The target was a SLAP domain-containing protein from Bacillaceae, and the binder was a nanobody.

Target sequence: MQQLRFEDAWERTLADEDRAEIIRLFSEYTGSGERFIPVRIAVNHQGDLLVTVIVQNTSTGFSEFKNKQLVYEEAEELVAKHIFSIDQLHLPPETSMPWTLIFPPRTIQKNPQLNGLLRELKG

Starting nanobody: DVQLQESGGGLVQAGGSLRLSCAASGSISSFAYLGWWRQAPGKEREFVARISNEGDTRLADSVKGRFTISIDSAENTLALQMNRLKPEDTAVYYCFAVNNVAYWGQGTQVTVSS

A model of the two together, with the target as the first chain:
Amino acid sequence: MQQLRFEDAWERTLADEDRAEIIRLFSEYTGSGERFIPVRIAVNHQGDLLVTVIVQNTSTGFSEFKNKQLVYEEAEELVAKHIFSIDQLHLPPETSMPWTLIFPPRTIQKNPQLNGLLRELKG
Amino acid sequence: DVQLQESGGGLVQAGGSLRLSCAASGSISSFAYLGWWRQAPGKEREFVARISNEGDTRLADSVKGRFTISIDSAENTLALQMNRLKPEDTAVYYCFAVNNVAYWGQGTQVTVSS
Repeated sequence: MQQLRFEDAWERTLADEDRAEIIRLFSEYTGSGERFIPVRIAVNHQGDLLVTVIVQNTSTGFSEFKNKQLVYEEAEELVAKHIFSIDQLHLPPETSMPWTLIFPPRTIQKNPQLNGLLRELKG
Repeated sequence: DVQLQESGGGLVQAGGSLRLSCAASGSISSFAYLGWWRQAPGKEREFVARISNEGDTRLADSVKGRFTISIDSAENTLALQMNRLKPEDTAVYYCFAVNNVAYWGQGTQVTVSS
């Protein structure tokens, strides 16, 4: 059955209220089979789009997170697109872990309203 | 390592009631959330209800008004009272508990006949 895990640096630095929110979202959404459970979306002062999600491997095998093309969409319209390789997200079977996906400004095609969803493209 | 064990499942006619219980080997007050998920054959697992260690509850829209989730701290158990059961409630019901780590029960079958 699905497990929740925090990466070591997250364990040490995560504020209590953010930890509680991630645990609450896991408790409500983990069993749906979603690859990404939304947590928070923000833009930093450098213009990066910060998309925080709970990443889920719902399979019985290890999941590789290499050369994954992700899109951030609002109202089913593309806002940002970027390719990610993240060693920390090579998840064991049935494991969920929070992570922040960072879209650099050059990958953002329209002004974000911060209400979108993350999706993986297979092509 | 915490172990969770469900009980109280069974066969019941539509309109009937069942009470599920979940016993934990460790203190249930140590978890941020406890709750219930269910899975019908051929379907994805579905959230049913959860309760926080402060007593805050959330139920799925499909069961709101019919199911009640509660904690009995003296007995160290989680309960799900299920009233006005429908054939659509037929599923294996799983107890879960979570803090930084998640624990799941083995499941108990609930079958609602028309």

The site comprised a helical stretch of the target from Arg19 to Tyr29, the loop after it, and the first few residues of the chain. The nanobody met it with all three CDR loops and with framework residues, including Trp37, Phe47 and Trp104. Numbering is sequential along each chain and follows no antibody scheme.

All structures and binding effects described here were predicted by computation, and none was measured. Each variant was made from the best design so far, called the reference, and compared with it.

## Variant 1: A32E

Ala32 in CDR1 only grazed the target's Ile23. Changing it to glutamate left predicted binding about the same, and the edit was not kept. The longer side chain rested against Ile23, but that contact alone seemed to be worth little.

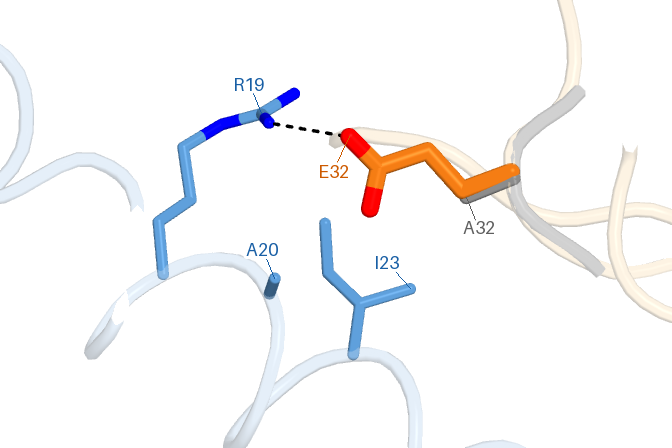
A32E, with the old side chain in gray, the new one in orange, and target residues Arg19, Ala20 and Ile23 in blue. The close-ups each come from a single predicted structure, whose polar contacts are dashed; the description keeps to bonds found in a majority of the models.

## Variant 2: Y33N

Tyr33 in CDR1, which lay against the target's Ile23, Arg24 and Ser27, became asparagine. The modelled interaction got much weaker. No reliable binding geometry emerged, suggesting that the starting design depended on the ring to cover this part of the helix.

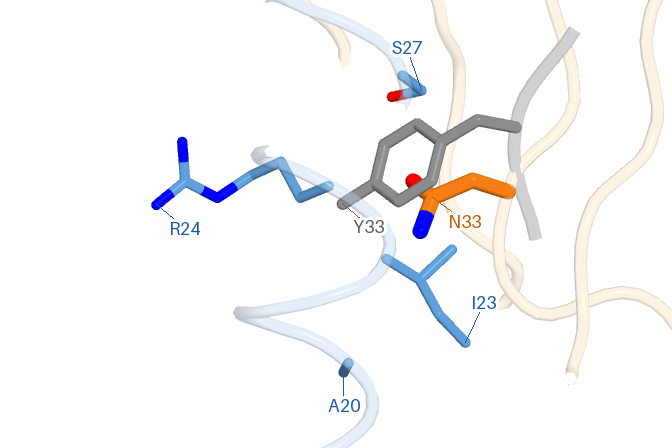
Y33N beside target residues Ala20, Ile23, Arg24 and Ser27.

## Variant 3: Y33W and A102S

Tryptophan replaced Tyr33, and serine replaced Ala102 in CDR3, which touched the target's Phe26 and hydrogen-bonded through its backbone to the target's Gln3. The pair was predicted to weaken binding greatly, and the nanobody could not be placed with confidence. A bulkier ring or a hydroxyl beside Phe26 might each fit poorly, but their effects were not separated.

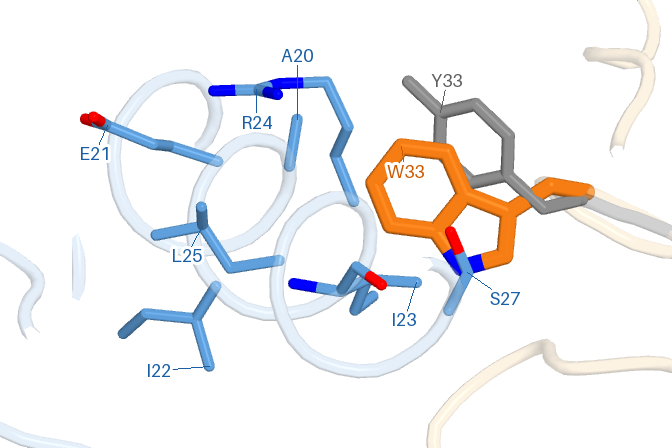
Y33W laid onto the earlier design's pose, with target residues including Ile23, Arg24 and Ser27.

## Variant 4: V101F

Val101 in CDR3 brushed the target's Gln3 and Leu4. Phenylalanine in its place was expected to reduce affinity sharply, so the starting design remained the reference. The variant's placement was uncertain, and valine's faint contacts did not explain so large a loss.

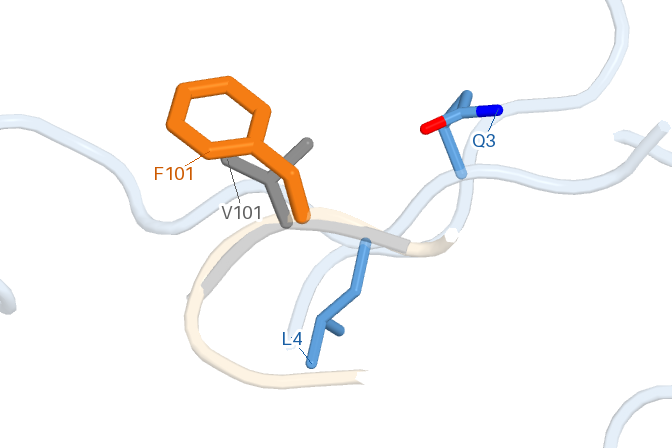
V101F near the target's Gln3 and Leu4.

## Variant 5: A32E and V101Y

Two lightly engaged binder residues changed together: Ala32, beside the target's Ile23, and Val101, beside its Gln3 and Leu4. The combination was predicted to strengthen binding and became the reference.

Glu32 packed against Ile23, while Tyr101 only skimmed Leu4. Since A32E alone had been neutral, the gain probably required Tyr101, by itself or together with Glu32. Tyrosine's hydroxyl may suit a partly exposed position better than phenylalanine's bare ring, though no contact accounted for the difference.

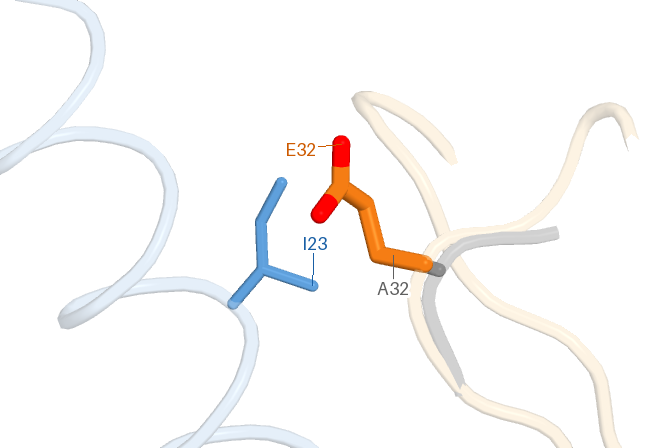
A32E next to the target's Ile23.

## Variant 6: S30G

Ser30 in CDR1 had no lasting contact with the target. With glycine there, the modelled interaction was essentially unchanged, and serine was retained. Gly30 made no steady contact either, as would fit a position outside the interface.

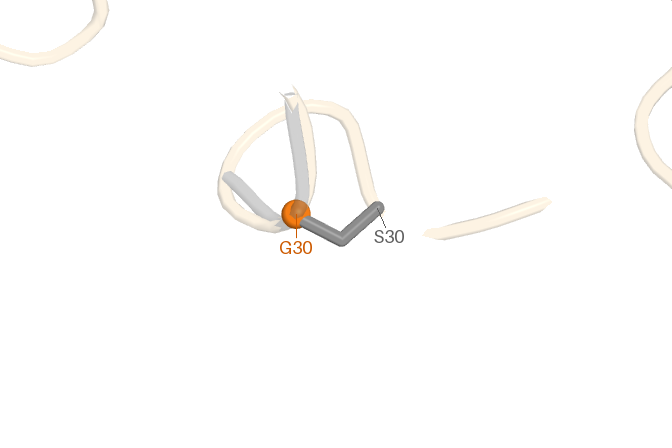
S30G, with no target residue near enough to be drawn.

## Variant 7: N100T

Asn100 in CDR3 leaned on the target's Phe6 and hydrogen-bonded to its Arg19. Threonine was predicted to weaken binding and was not adopted. It made only glancing contact with the target's Leu4, Glu11 and Arg19. Although polar, its short, branched side chain probably could not reach as the amide had.

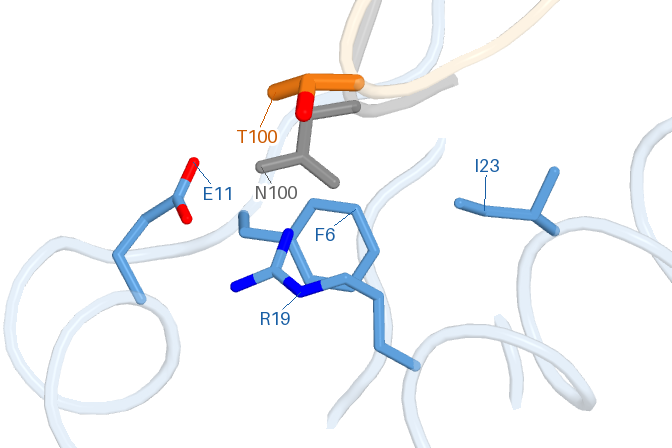
N100T among target residues Phe6, Glu11, Arg19 and Ile23.

## Variant 8: R58N

Arg58 in CDR2 lay along the target's Glu28 and formed a salt bridge with it. Substituting asparagine was expected to reduce affinity greatly. The model gave no dependable arrangement of the two proteins, plausibly because a short, neutral amide could not replace the charge pair.

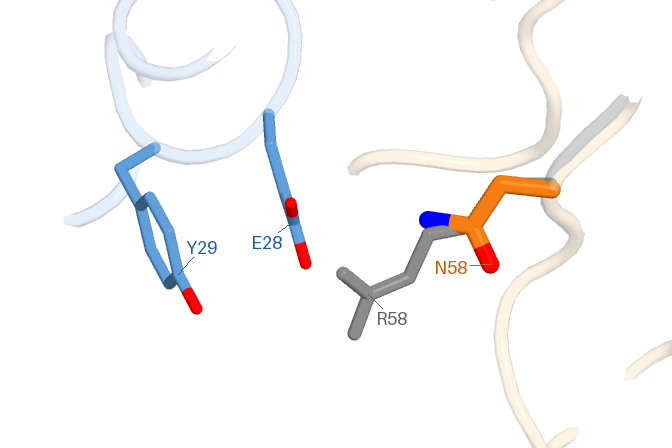
R58N with the target's Glu28 and Tyr29.

## Variant 9: N100F

Phenylalanine replaced the binder's Asn100, the partner of the target's Phe6 and Arg19. The modelled interaction became far weaker, with no well-defined complex. A ring might in principle pack against Phe6, but it could not supply the amide's hydrogen bond and may have been too large.

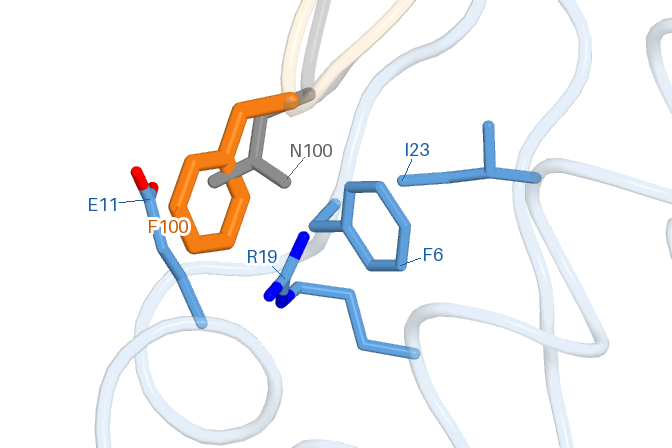
N100F with target residues Phe6, Glu11, Arg19 and Ile23.

## Variant 10: R50Y and N99D

Arg50 in CDR2 formed a salt bridge with the target's Glu28 while sitting near its like-charged Arg24, and Asn99 in CDR3 grazed the target's Leu4 and Ile23. Changing them to tyrosine and aspartate was predicted to weaken binding severely. The geometry was unresolved. Losing the salt bridge may have outweighed any relief of repulsion, but the new charge at position 99 could also have been responsible.

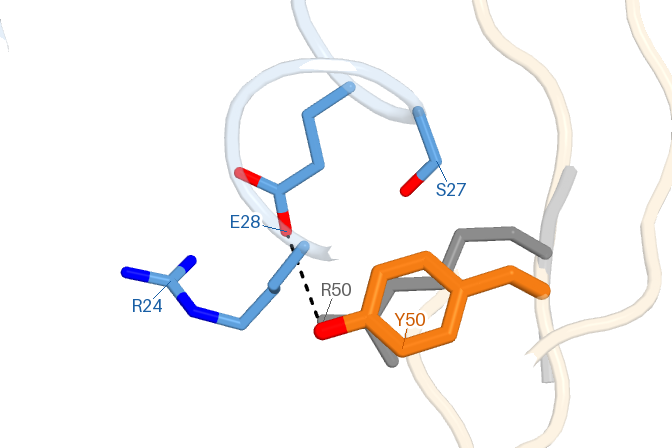
R50Y beside target residues Arg24, Ser27 and Glu28.

## Variant 11: A102G

This edit removed the methyl group of the binder's Ala102, which rested on the target's Phe26. Expected affinity fell steeply, and no trustworthy placement was found. Glycine probably gave up a small hydrophobic contact and may also have loosened CDR3.

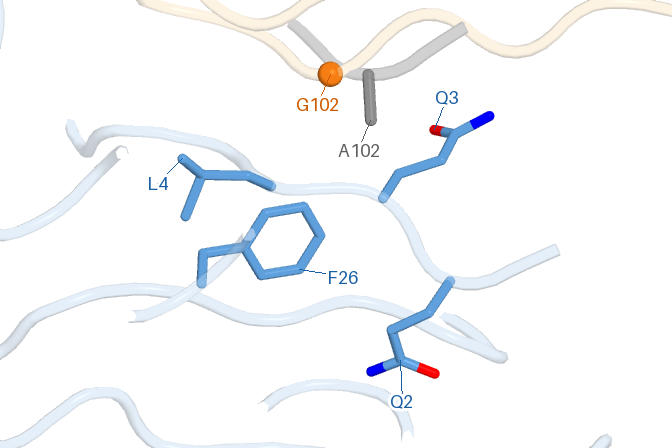
A102G with the target's Gln2, Gln3, Leu4 and Phe26.

## Variant 12: Y33F

The binder's Tyr33, still against the target's Ile23, Arg24 and Ser27, became phenylalanine. Predicted binding held about level, and the reference stayed. Phe33 touched the same residues, implying that the ring did the work and the hydroxyl added little.

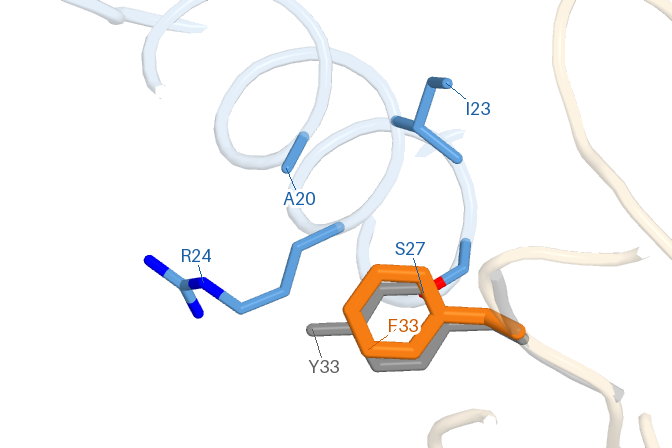
Y33F alongside target residues Ala20, Ile23, Arg24 and Ser27.

## Variant 13: F96A and N100Y

In CDR3, alanine replaced Phe96, which sat against the target's Ser27, and tyrosine replaced Asn100, which contacted its Phe6 and Arg19. The modelled interaction got much weaker, leaving the nanobody's position in doubt. Tyr100 resembled the unfavorable Phe100, but a cavity left by Ala96 might also have contributed.

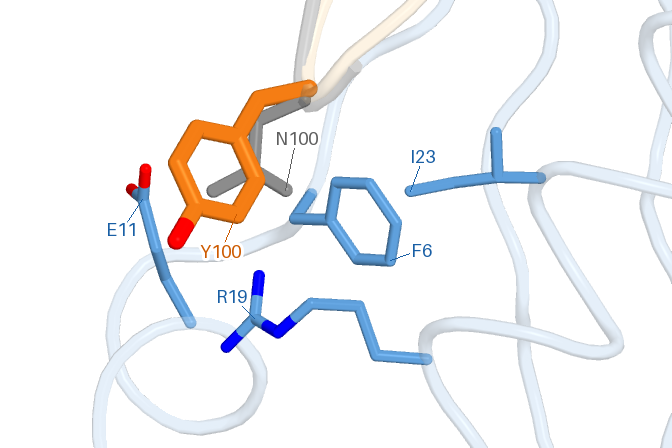
N100Y laid onto the earlier design's pose, with the target's Phe6, Glu11, Arg19 and Ile23.

## Variant 14: R58I

Isoleucine took the place of the binder's Arg58, which paired with the target's Glu28. A large loss of affinity was predicted, again without a convincing complex. A hydrophobic side chain served no better than a neutral polar one, pointing to a need for arginine's charge and reach.

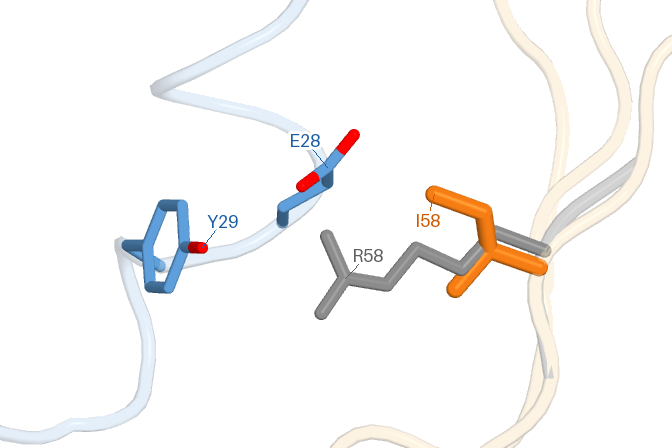
R58I near target residues Glu28 and Tyr29.

## Variant 15: F96L

The binder's Phe96, in contact with the target's Ser27, became leucine. This edit was expected to enhance affinity and was carried forward.

Leu96 still touched Ser27. Elsewhere, the binder's Arg58 gained a hydrogen bond to the target's Tyr29, its Trp104 regained contact with the target's Thr30, and its Tyr33 came away from Ser27. A smaller but still hydrophobic side chain may have let the surfaces settle together differently.

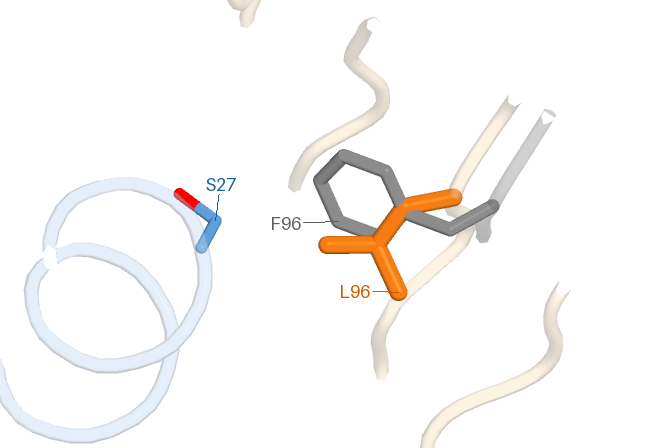
F96L beside the target's Ser27.

## Variant 16: Y33N

Asparagine again replaced the binder's Tyr33, which now packed against only Ile23 and Arg24 of the target. The modelled interaction got stronger, and this variant became the reference.

Asn33 kept the Ile23 contact, and the binder's Arg50 gained one with the target's Ser27. The same edit had been very unfavorable in the starting design. Leu96 may have made the ring dispensable by shifting the packing around Ser27, although Glu32 and Tyr101 had also arrived in the meantime.

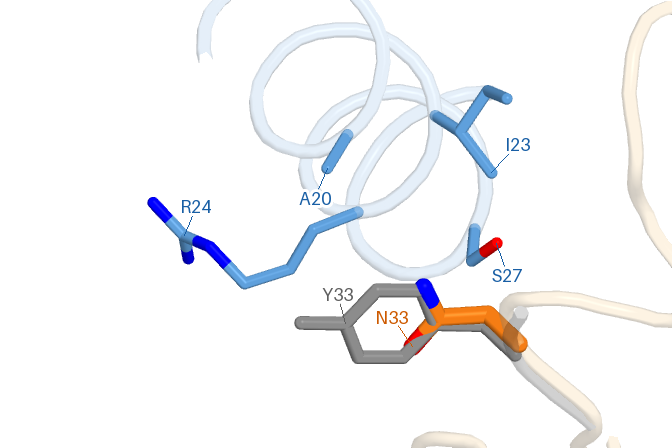
Y33N with the target's Ala20, Ile23, Arg24 and Ser27.

## Variant 17: N99K

Asn99 of the binder made only slight contact with the target's Leu4 and Ile23. Lysine there was predicted to weaken binding greatly.

Lys99 brushed the target's Arg19 and Ile23, and nearby interactions present in the reference disappeared. The binder's Glu32 lost a salt bridge to Arg19, and its Asn100 lost both packing against the target's Phe6 and a hydrogen bond to the target's Glu11. A long, positive side chain near Arg19 probably disturbed this polar network.

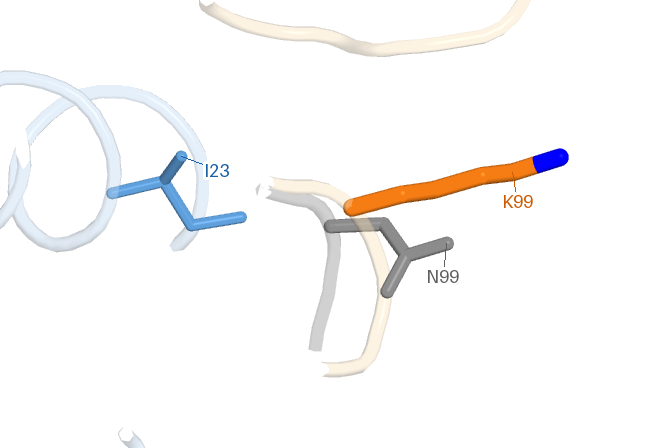
N99K near the target's Ile23.

## Variant 18: R58F and N99D

Phenylalanine replaced the binder's Arg58, which engaged the target's Glu28 and Tyr29, and aspartate replaced Asn99, near the target's Leu4 and Ile23. Computed affinity dropped sharply, and no binding mode could be assigned. The loss matched the other replacements of Arg58, but N99D was never tested alone and may have shared the blame.

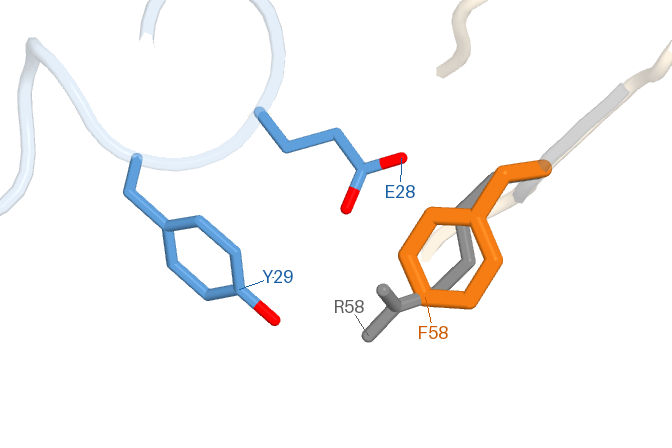
R58F laid onto the earlier design's pose, with target residues Glu28 and Tyr29.

## Variant 19: E54D

Glu54 in CDR2, which had no persistent target contact, was shortened to aspartate. The edit made no appreciable difference to predicted binding and was not kept. Asp54 preserved the charge and likewise found no steady partner on the target.

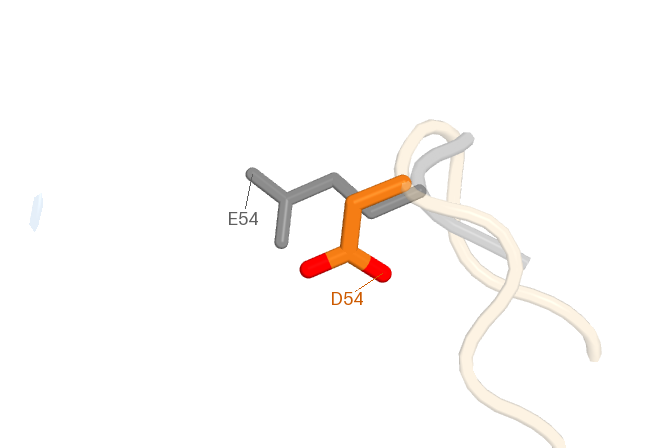
E54D, with no target residue close enough to show.

## The final design

Variant 16 was the best overall. It carried A32E, Y33N, F96L and V101Y, and was predicted to bind far more strongly than the starting nanobody, although confidence in its modelled interface was only moderate.

Final nanobody: DVQLQESGGGLVQAGGSLRLSCAASGSISSFENLGWWRQAPGKEREFVARISNEGDTRLADSVKGRFTISIDSAENTLALQMNRLKPEDTAVYYCLAVNNYAYWGQGTQVTVSS

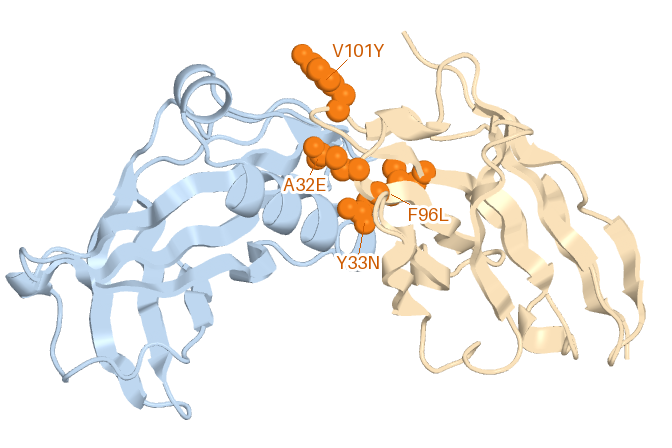
The final complex, with the target in pale blue, the binder in pale orange, and side chains that differ from the start as orange spheres.

## What the target wanted

The predictions favored long, positive side chains facing the target's Glu28, supplied by the binder's Arg50 and Arg58, with the cleaner evidence for Arg58. Around the target's Arg19 they favored a polar network, in which the binder's Glu32 offered a negative charge and its Asn100 an amide that also reached the target's Glu11. Neutral asparagine was the best residue tried at neighboring position 99.

Along the helix, the preferred binder side chains were compact: leucine at 96, alanine at 102 and, once the other retained edits were present, asparagine at 33, where a tyrosine or phenylalanine ring had earlier been favored. Tyrosine suited position 101 in the company of Glu32. The binder's Val98 and its framework residues Trp37, Arg45, Phe47, Tyr94 and Trp104 carried the rest of the interface, but were never varied.

The predictions argued against removing the charge at binder position 58, and against lysine at 99, threonine or a ring at 100, phenylalanine at 101 and glycine at 102. Each preference came from a particular background, and position 33 showed that one could reverse after other residues had changed.